Q: The target is gamma-glutamylcyclotransferase from Betaentomopoxvirus: MYKYYFGYGANQNINYLIKRYNNYNFINYKIGIILNYSFKLCYSEIIDSVISTVVRDNNNIIYGVLYEISNEMLHLFDKQEHIDKNVYKRIKLPVIILSEEKIVEAYVYQAINDKDTRMASNFYIYKNIILDAVNNILDYPLWYKKYINYKFQDYYDNSNFYHNNLRT

The starting minibinder is: SVEKEIEELKKRNPRSFKRMVKEMKEIEKRSDVSGLFNPSALRQIAGVLLDLFIKDVEKVLEKYK

Computed backbone of the complex, before any changes:
């Protein structure tokens, strides 16, 4: 029995994912869409890292990469997403599979705390992994590519010295 | 013919929409979140199907250029 997993952050980068888990089955991916959510960046104090999440937004959608995974792989993702430390929670959402014009249930990781906007040293590496995927996935529309690029620039602009210096 | 292929594409959209709405309702019952089946979801499903239809029409037109 397989399960669907939806990668919308670093895990939408198929080459990154294959290298990390030494698992070529990730080449059998599909392109999917989550409805009623938007992509958001935030900071996790627990792991001292900028991370990505999905937040409820009935006027927006998220494109991503859908993988069929084993229960063993799901367990590895739970560990990697720090479920036991309350960085992420695993939820199930409907995902449209573009190539099949159908909706399936898929696992999605959502940040438990999405309000922290601090910068972290992983930002540029994390940004490059995500943008390498987003900019090169042909099925992603141009507006979505531009939107994700903007979200990273916006995060950089808002987490930098402007906000720290305005109050003093 | 191009017209025949486009007519078959047109028939698929209403069936896909009806099926996807049903699937959305069933998944919402098992979902960890509520309120996912709403008017915005219907607009977004329709929008996705419209975009796919346009893309498929362009493929057919390119095939017969």
């Amino acid at each position: 029995m397989y399960k669907y997993y939806f990668g919308y952050g670093a895990n939408q980068n198929i080459n990154y994912l294959i290298k990390r888990y030494n698992n070529y089955n990730f080449i059998n991916y599909k392109i999917g869409i989550i409805l009623n959510y938007s992509f958001k960046l935030c900071y996790s104090e627990i792991i001292d890292s900028v991370i990505s999440t999905v937040v409820r937004d009935n006027n927006n959608i998220i494109y991503g990469v859908l993988y069929e995974i084993s229960n063993e792989m799901l367990h590895l993702f739970d560990k990697q997403e720090h479920i036991d430390k309350n960085v992420y929670k695993r939820i199930k959402l409907p995902v449209i599979i573009l190539s099949e014009e159908k909706i399936v249930e898929a696992y999605v990781y959502q940040a438990i705390n999405d309000k922290d906007t601090r910068m972290a040293s992983n930002f540029y590496i994390y940004k490059n992994i995500i943008l390498d995927a987003v900019n090169n996935i042909l099925d992603y529309p141009l507006w979505y590519k531009k939107y994700i690029n903007y979200k990273f620039q916006d995060y950089y602009d808002n987490s930098n010295f402007y906000h720290n210096n305005l109050r003093t | 013919s191009v017209e025949k292929e486009i007519e078959e594409l047109k028939k698929r959209n209403p069936r896909s929409f009806k099926r996807m709405v049903k699937e959305m309702k069933e998944i919402e019952k098992r979902s960890d979140v509520s309120g996912l089946f709403n008017p915005s979801a219907l607009r977004q499903i329709a929008g996705v199907l419209l975009d796919l239809f346009i893309k498929d029409v362009e493929k057919v037109l390119e095939k017969y250029k």

A: Every structure and binding effect here is inferred by computation, not measured.

Q: Quick check on M20A in the binder: predicted gain, loss, or wash?

A: Loss. Met20, in the binder's first helix, lies against target Ile96, Glu101, Lys102 and Ile103. With alanine, no reliable binding arrangement emerges, probably because a methyl group cannot fill that space.

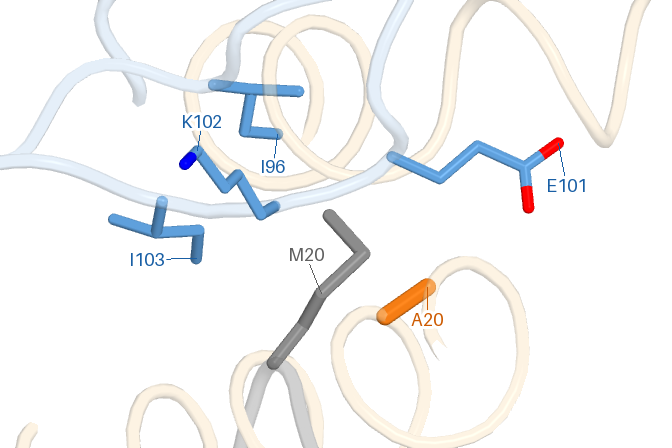
M20A, with the old side chain gray, the new one orange, and target Ile96, Glu101, Lys102 and Ile103 blue. Each close-up shows one of several predicted models, with close polar atoms joined by dashes; a bond that most other predictions lack is treated as absent in the text.

Q: True or false: R12V/R19K/D32P is expected to cost some binding.

A: True. In the starting binder, Arg12 forms a salt bridge with target Glu101, Arg19 hydrogen-bonds to that residue's backbone, and loop residue Asp32 meets target Ile91 and Lys92. The variant has no dependable placement. Losing the arginines may matter, but the edits cannot be separated.

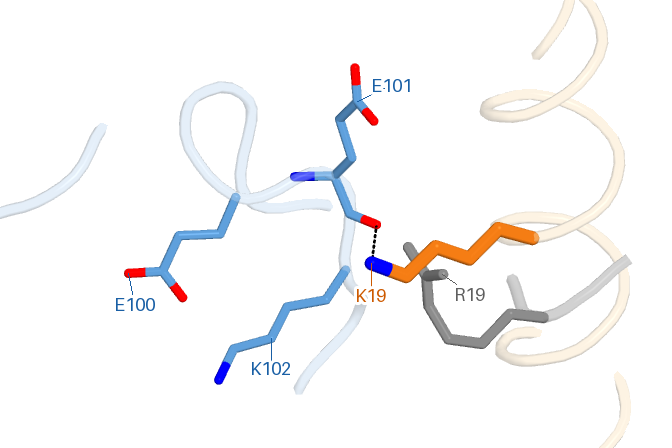
R19K beside target Glu100, Glu101 and Lys102.

Q: Sort R12K/L36F by prediction: stronger binder, weaker binder, or no change.

A: Weaker binder, with uncertain docking. Leu36 in the binder's loop rests on target Pro94, while its backbone bonds to target Asn36. Phenylalanine may be too bulky there, or lysine may reproduce Arg12's salt bridge poorly despite keeping the charge.

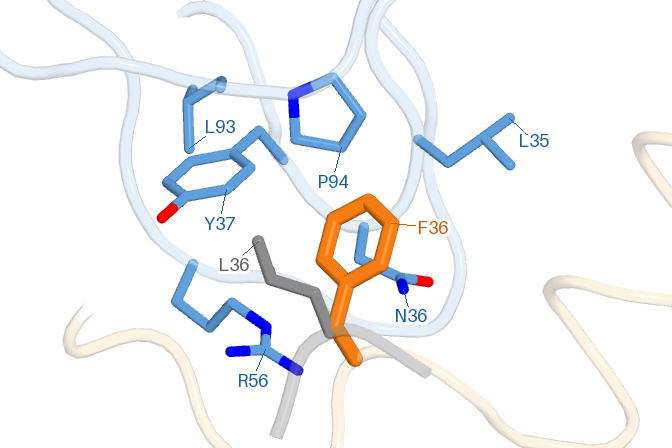
L36F near target Asn36, Tyr37 and Pro94.

Q: Is modelled binding enhanced by S40N?

A: No, essentially unaltered. Ser40, in the binder's second helix, hydrogen-bonds to the backbone of target Asn58, and asparagine does the same. Either small polar side chain seems adequate. The starting design remains the incumbent, the best so far and the base for each new variant.

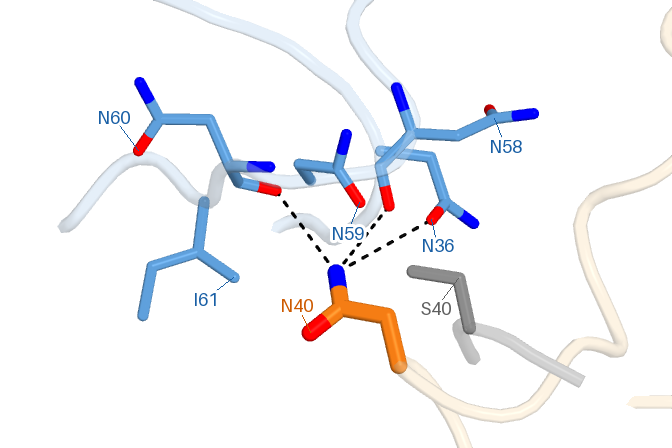
S40N beside target Asn36, Asn58 and Asn60.

Q: Is R19M a computed gain, loss, or wash?

A: A large loss, and the binder finds no convincing position. Methionine is long but cannot donate Arg19's hydrogen bond to the backbone of target Glu101, which suggests that arginine's charged, polar tip matters.

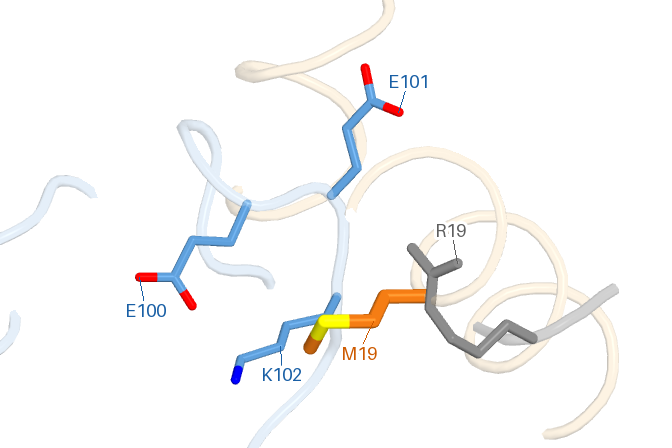
R19M with target Glu100, Glu101 and Lys102.

Q: True or false: M24A/L36A lowers predicted binding.

A: True. Binder Met24 covers target Pro94 and Ile103, and binder Leu36 also leans on that proline. With both shortened, placement becomes uncertain, plausibly because less of this hydrophobic patch can be buried.

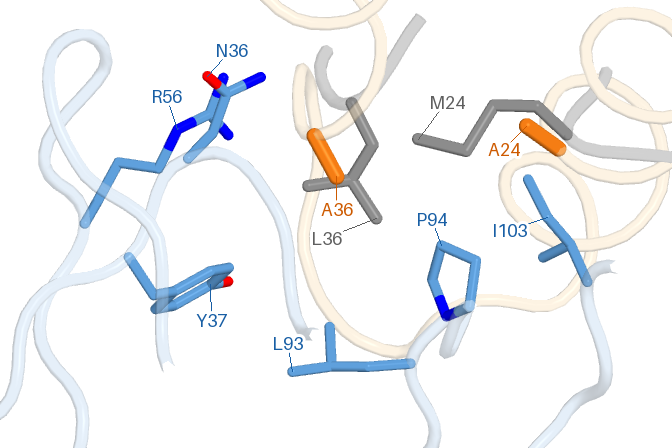
M24A/L36A around target Asn36, Pro94 and Ile103.

Q: Where do the predictions put M24L/D51E: stronger, weaker, or unchanged?

A: Stronger, and this variant becomes the incumbent. Binder Leu24 keeps contact with target Pro94 but gives up Ile103. In the binder's second helix, Asp51 has no regular partner, whereas the longer Glu51 hydrogen-bonds to target Tyr63. Either the extra reach or leucine's shape could be responsible.

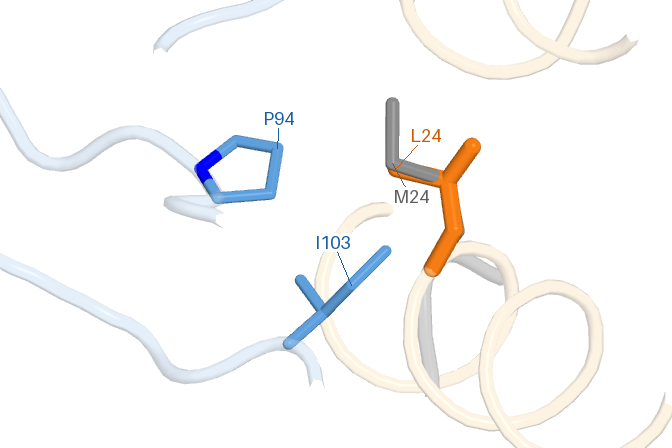
M24L next to target Pro94 and Ile103.

Q: Does E23Q/V33I/S34G enhance predicted binding?

A: Yes, greatly, making it the incumbent. Binder Gln23 retains glutamate's contact with target Lys102 and its bond to the Ile103 backbone, and now also nestles against Ile103. Binder Ile33 meets target Ile91 where valine meets Leu93, while binder Gly34 preserves the backbone bond to target Arg56.

Elsewhere, binder Arg19 adds a bond to the backbone of target Glu100, and binder Ile27 leaves target Ile103. Removing a negative charge near the target's glutamates may help, though no edit is isolated.

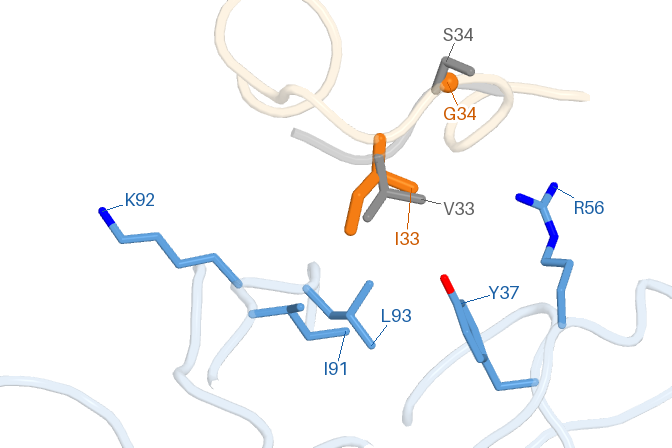
V33I/S34G with target Arg56, Ile91 and Leu93.

Q: Quick check on G35D/N38D/Q44P: modelled gain, loss, or wash?

A: A large loss. In the incumbent, Gly35 bonds to target Arg56, and Asn38 to target Asn36. Binder Gln44 lies against target Leu35 and Ile61 while hydrogen-bonding to Asn36, Asn58 and Asn60. The variant docks differently: its Asp35 and Pro44 lack lasting contacts, and its Asp38 only grazes target Tyr150. Proline cannot replace glutamine's bonds and may distort the helix, but the aspartates could also contribute.

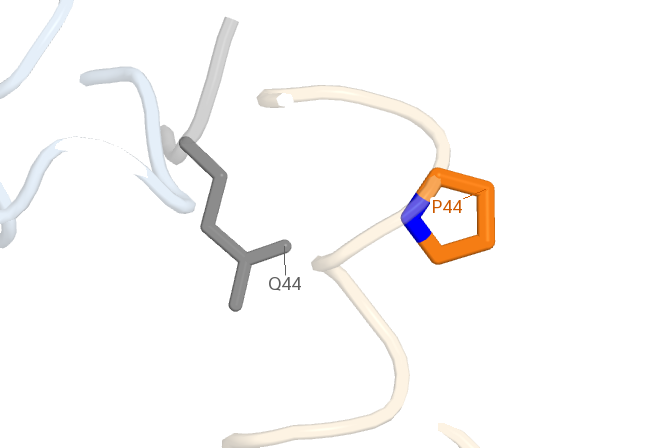
Q44P, with no target residue near enough to draw.

Q: True or false: S1M would cost binding in the predictions.

A: True, and a great deal. Neither serine nor methionine at the binder's tip holds onto the target, yet the variant sits differently. The contacts do not explain this.

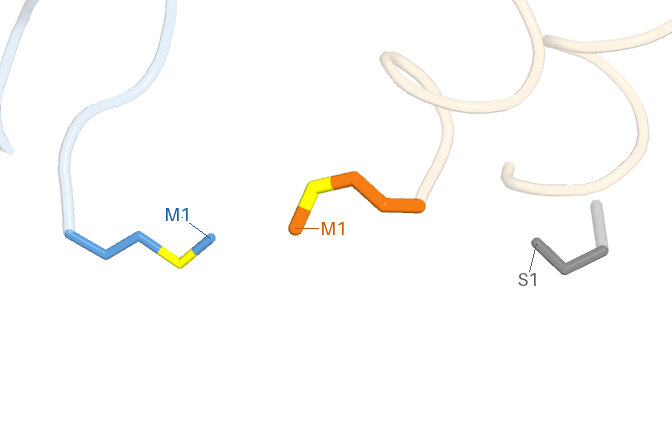
S1M with the target's own Met1.

Q: Sort L49N by expected binding: stronger, weaker, or no change.

A: Weaker. Leu49, in the binder's second helix, presses against target Glu101. Asparagine loses that contact, and the binder adopts another arrangement. Glutamate has a nonpolar stem, which leucine probably suits better.

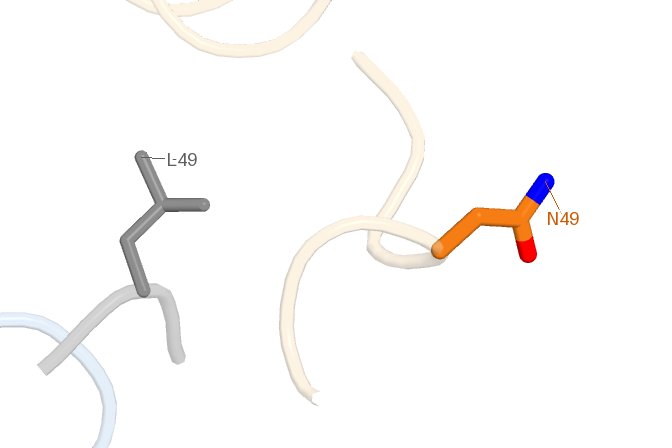
L49N, with no target residue in drawing range.

Q: Is computed binding enhanced by R30H?

A: No, diminished. Arg30, in the binder's first helix, forms a salt bridge with target Glu105. Histidine, shorter and mostly neutral, appears unable to replace it and merely brushes target Trp143. The binder shifts, and its Ile33 parts from target Ile91.

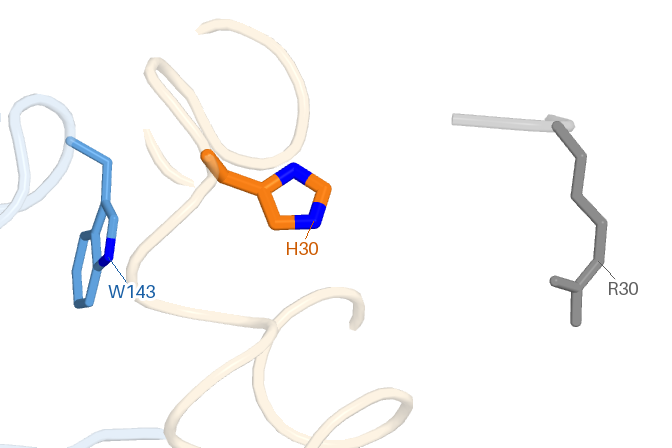
R30H near target Trp143.

Q: For R12K/I27V/R30F, is the prediction a gain, loss, or wash?

A: A large loss. The incumbent's Arg12 and Arg30 pair with target Glu101 and Glu105, and its Ile27 fits against target Pro94, Val104 and Glu105. In the variant's different placement, Lys12 has no stable partner, Val27 engages target Trp143, and Phe30 skims that same ring. The missing salt bridges are a plausible cause, consistent with R30H.

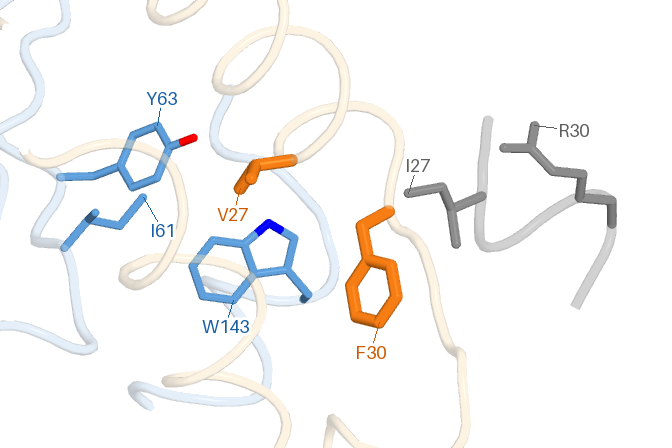
I27V/R30F with target Ile61, Tyr63 and Trp143.

Q: True or false: L52H gives up some modelled binding.

A: True. Leu52, in the binder's second helix, rests against target Glu101, whereas histidine makes no sustained contact and the binder settles differently. As at binder position 49, a nonpolar side chain seems preferable.

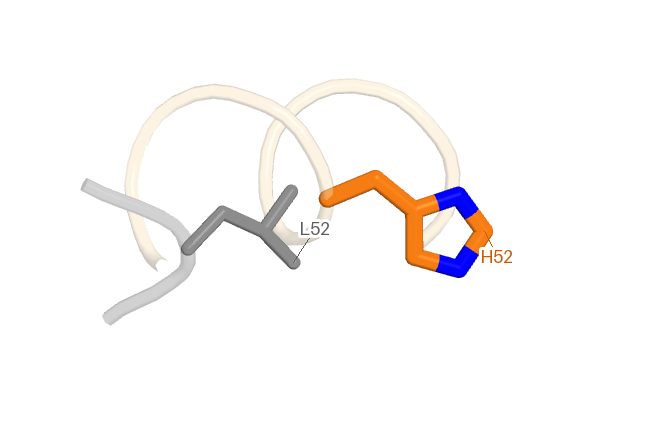
L52H, with no target residue close enough to show.

Q: Which bin does P14K fall into: predicted stronger, weaker, or unchanged?

A: Stronger, so it becomes the incumbent. Neither residue has a steady target partner, and binder Ser40 even loses its bond to the backbone of target Asn58, so the contacts offer no explanation. Replacing proline might stabilize the first helix.

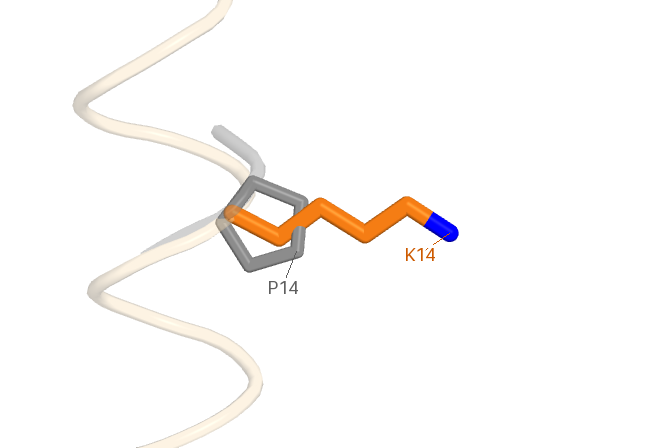
P14K, with no target residue near enough to appear.

Q: Is R19A/L24Y/L52P expected to enhance binding?

A: No, it is greatly diminished. Binder Ala19 loses arginine's bonds to the backbone of target Glu100 and Glu101, and binder Pro52 keeps target Leu98 but drops Glu101. Binder Tyr24 reaches beyond target Pro94 to Leu35 and Ile103, and other contacts come and go. The arginine's removal, given R19M, and a proline within a helix are both plausible culprits.

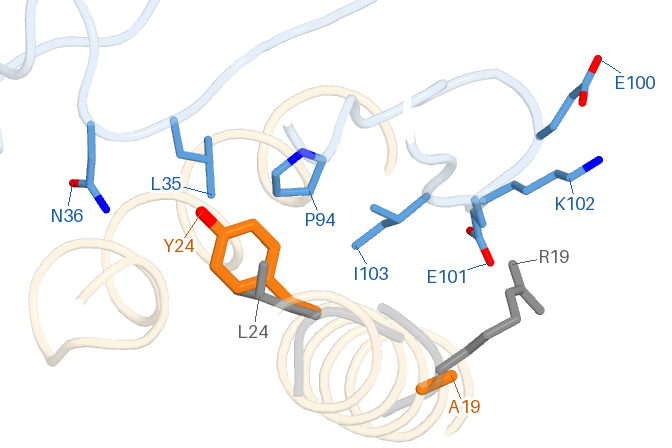
R19A/L24Y with target Leu35, Pro94, Glu101 and Ile103.

Q: Quick check on I27V/Q44K/L49M: computed gain, loss, or wash?

A: A large loss, with no trustworthy docking. Valine trims the side chain facing target Pro94 and Val104, lysine replaces the amide bonded to the target's asparagine-rich loops, and methionine changes the shape presented to target Glu101. Unlike glutamine, lysine's side chain cannot accept hydrogen bonds, but any of these edits could be at fault.

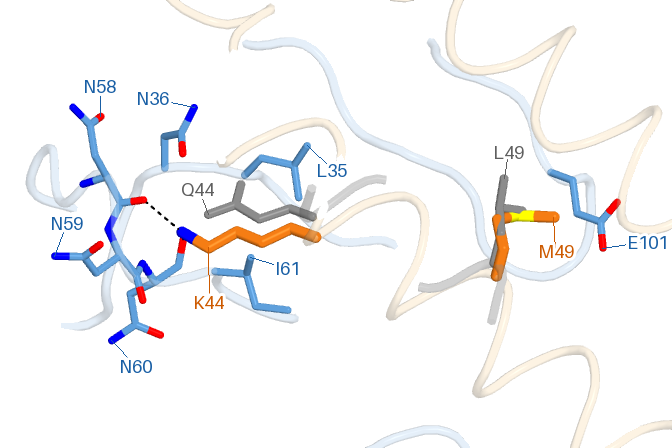
Q44K/L49M near target Leu35, Asn36, Asn58 and Glu101.

Q: True or false: N13S/L36I reduces predicted binding.

A: False; it stays about level, and the incumbent stands. Binder position 13 has no regular partner either way, and binder Ile36 rests on target Pro94 as leucine does, suggesting that a similar hydrophobic shape suffices. Meanwhile, binder Leu24 gains target Ile103, and binder Gln23 loses target Lys102.

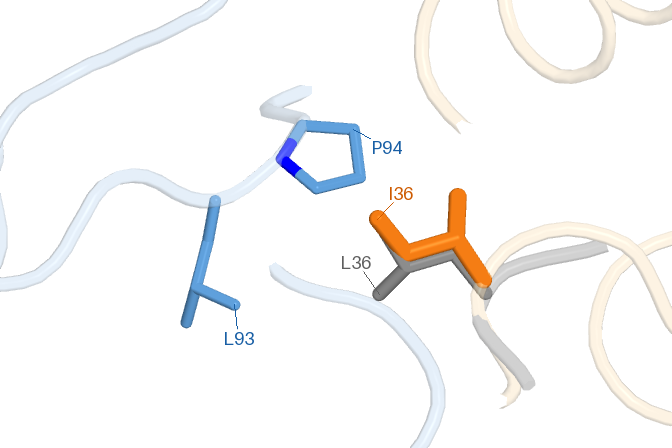
L36I beside target Leu93 and Pro94.

Q: Which design is best overall?

A: The one carrying P14K/E23Q/M24L/V33I/S34G/D51E, which has a confidently modelled interface and is predicted to bind far better than the start: SVEKEIEELKKRNKRSFKRMVKQLKEIEKRSDIGGLFNPSALRQIAGVLLELFIKDVEKVLEKYK

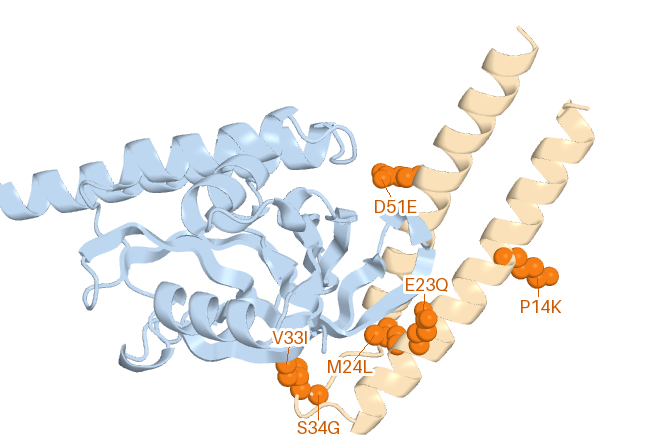
The whole final complex, target pale blue and binder pale orange, with side chains that differ from the start as orange spheres.

Q: What does this target want from a binder?

A: The predictions favor hydrophobic coverage of its strands, bordered by polar contacts. Binder Met20, Leu24, Ile27 and Val48 cover the surface around target Pro94, Ile96 and Ile103. Binder Arg12 and Arg30 supply positive charges for target Glu101 and Glu105, while binder Arg19 and Gln23 bond to the target's backbone. In the binder's second helix, Gln44 offers an amide to the asparagine-rich loops, Leu49 and Leu52 flank target Glu101, and Lys55 pairs with target Asp139. Binder Glu51's bond to target Tyr63 does not persist.

In the binder's loop, the favored design has Ile33 against target Ile91, glycines at 34 and 35 bonding to target Arg56, and leucine at 36, where isoleucine also appears acceptable.

The predictions argue against shrinking binder Met20, removing Arg19's or Arg30's charged tip, making Leu49 or Leu52 polar and, less certainly, putting proline in the second helix. Even positions without target contacts can move predicted binding in either direction.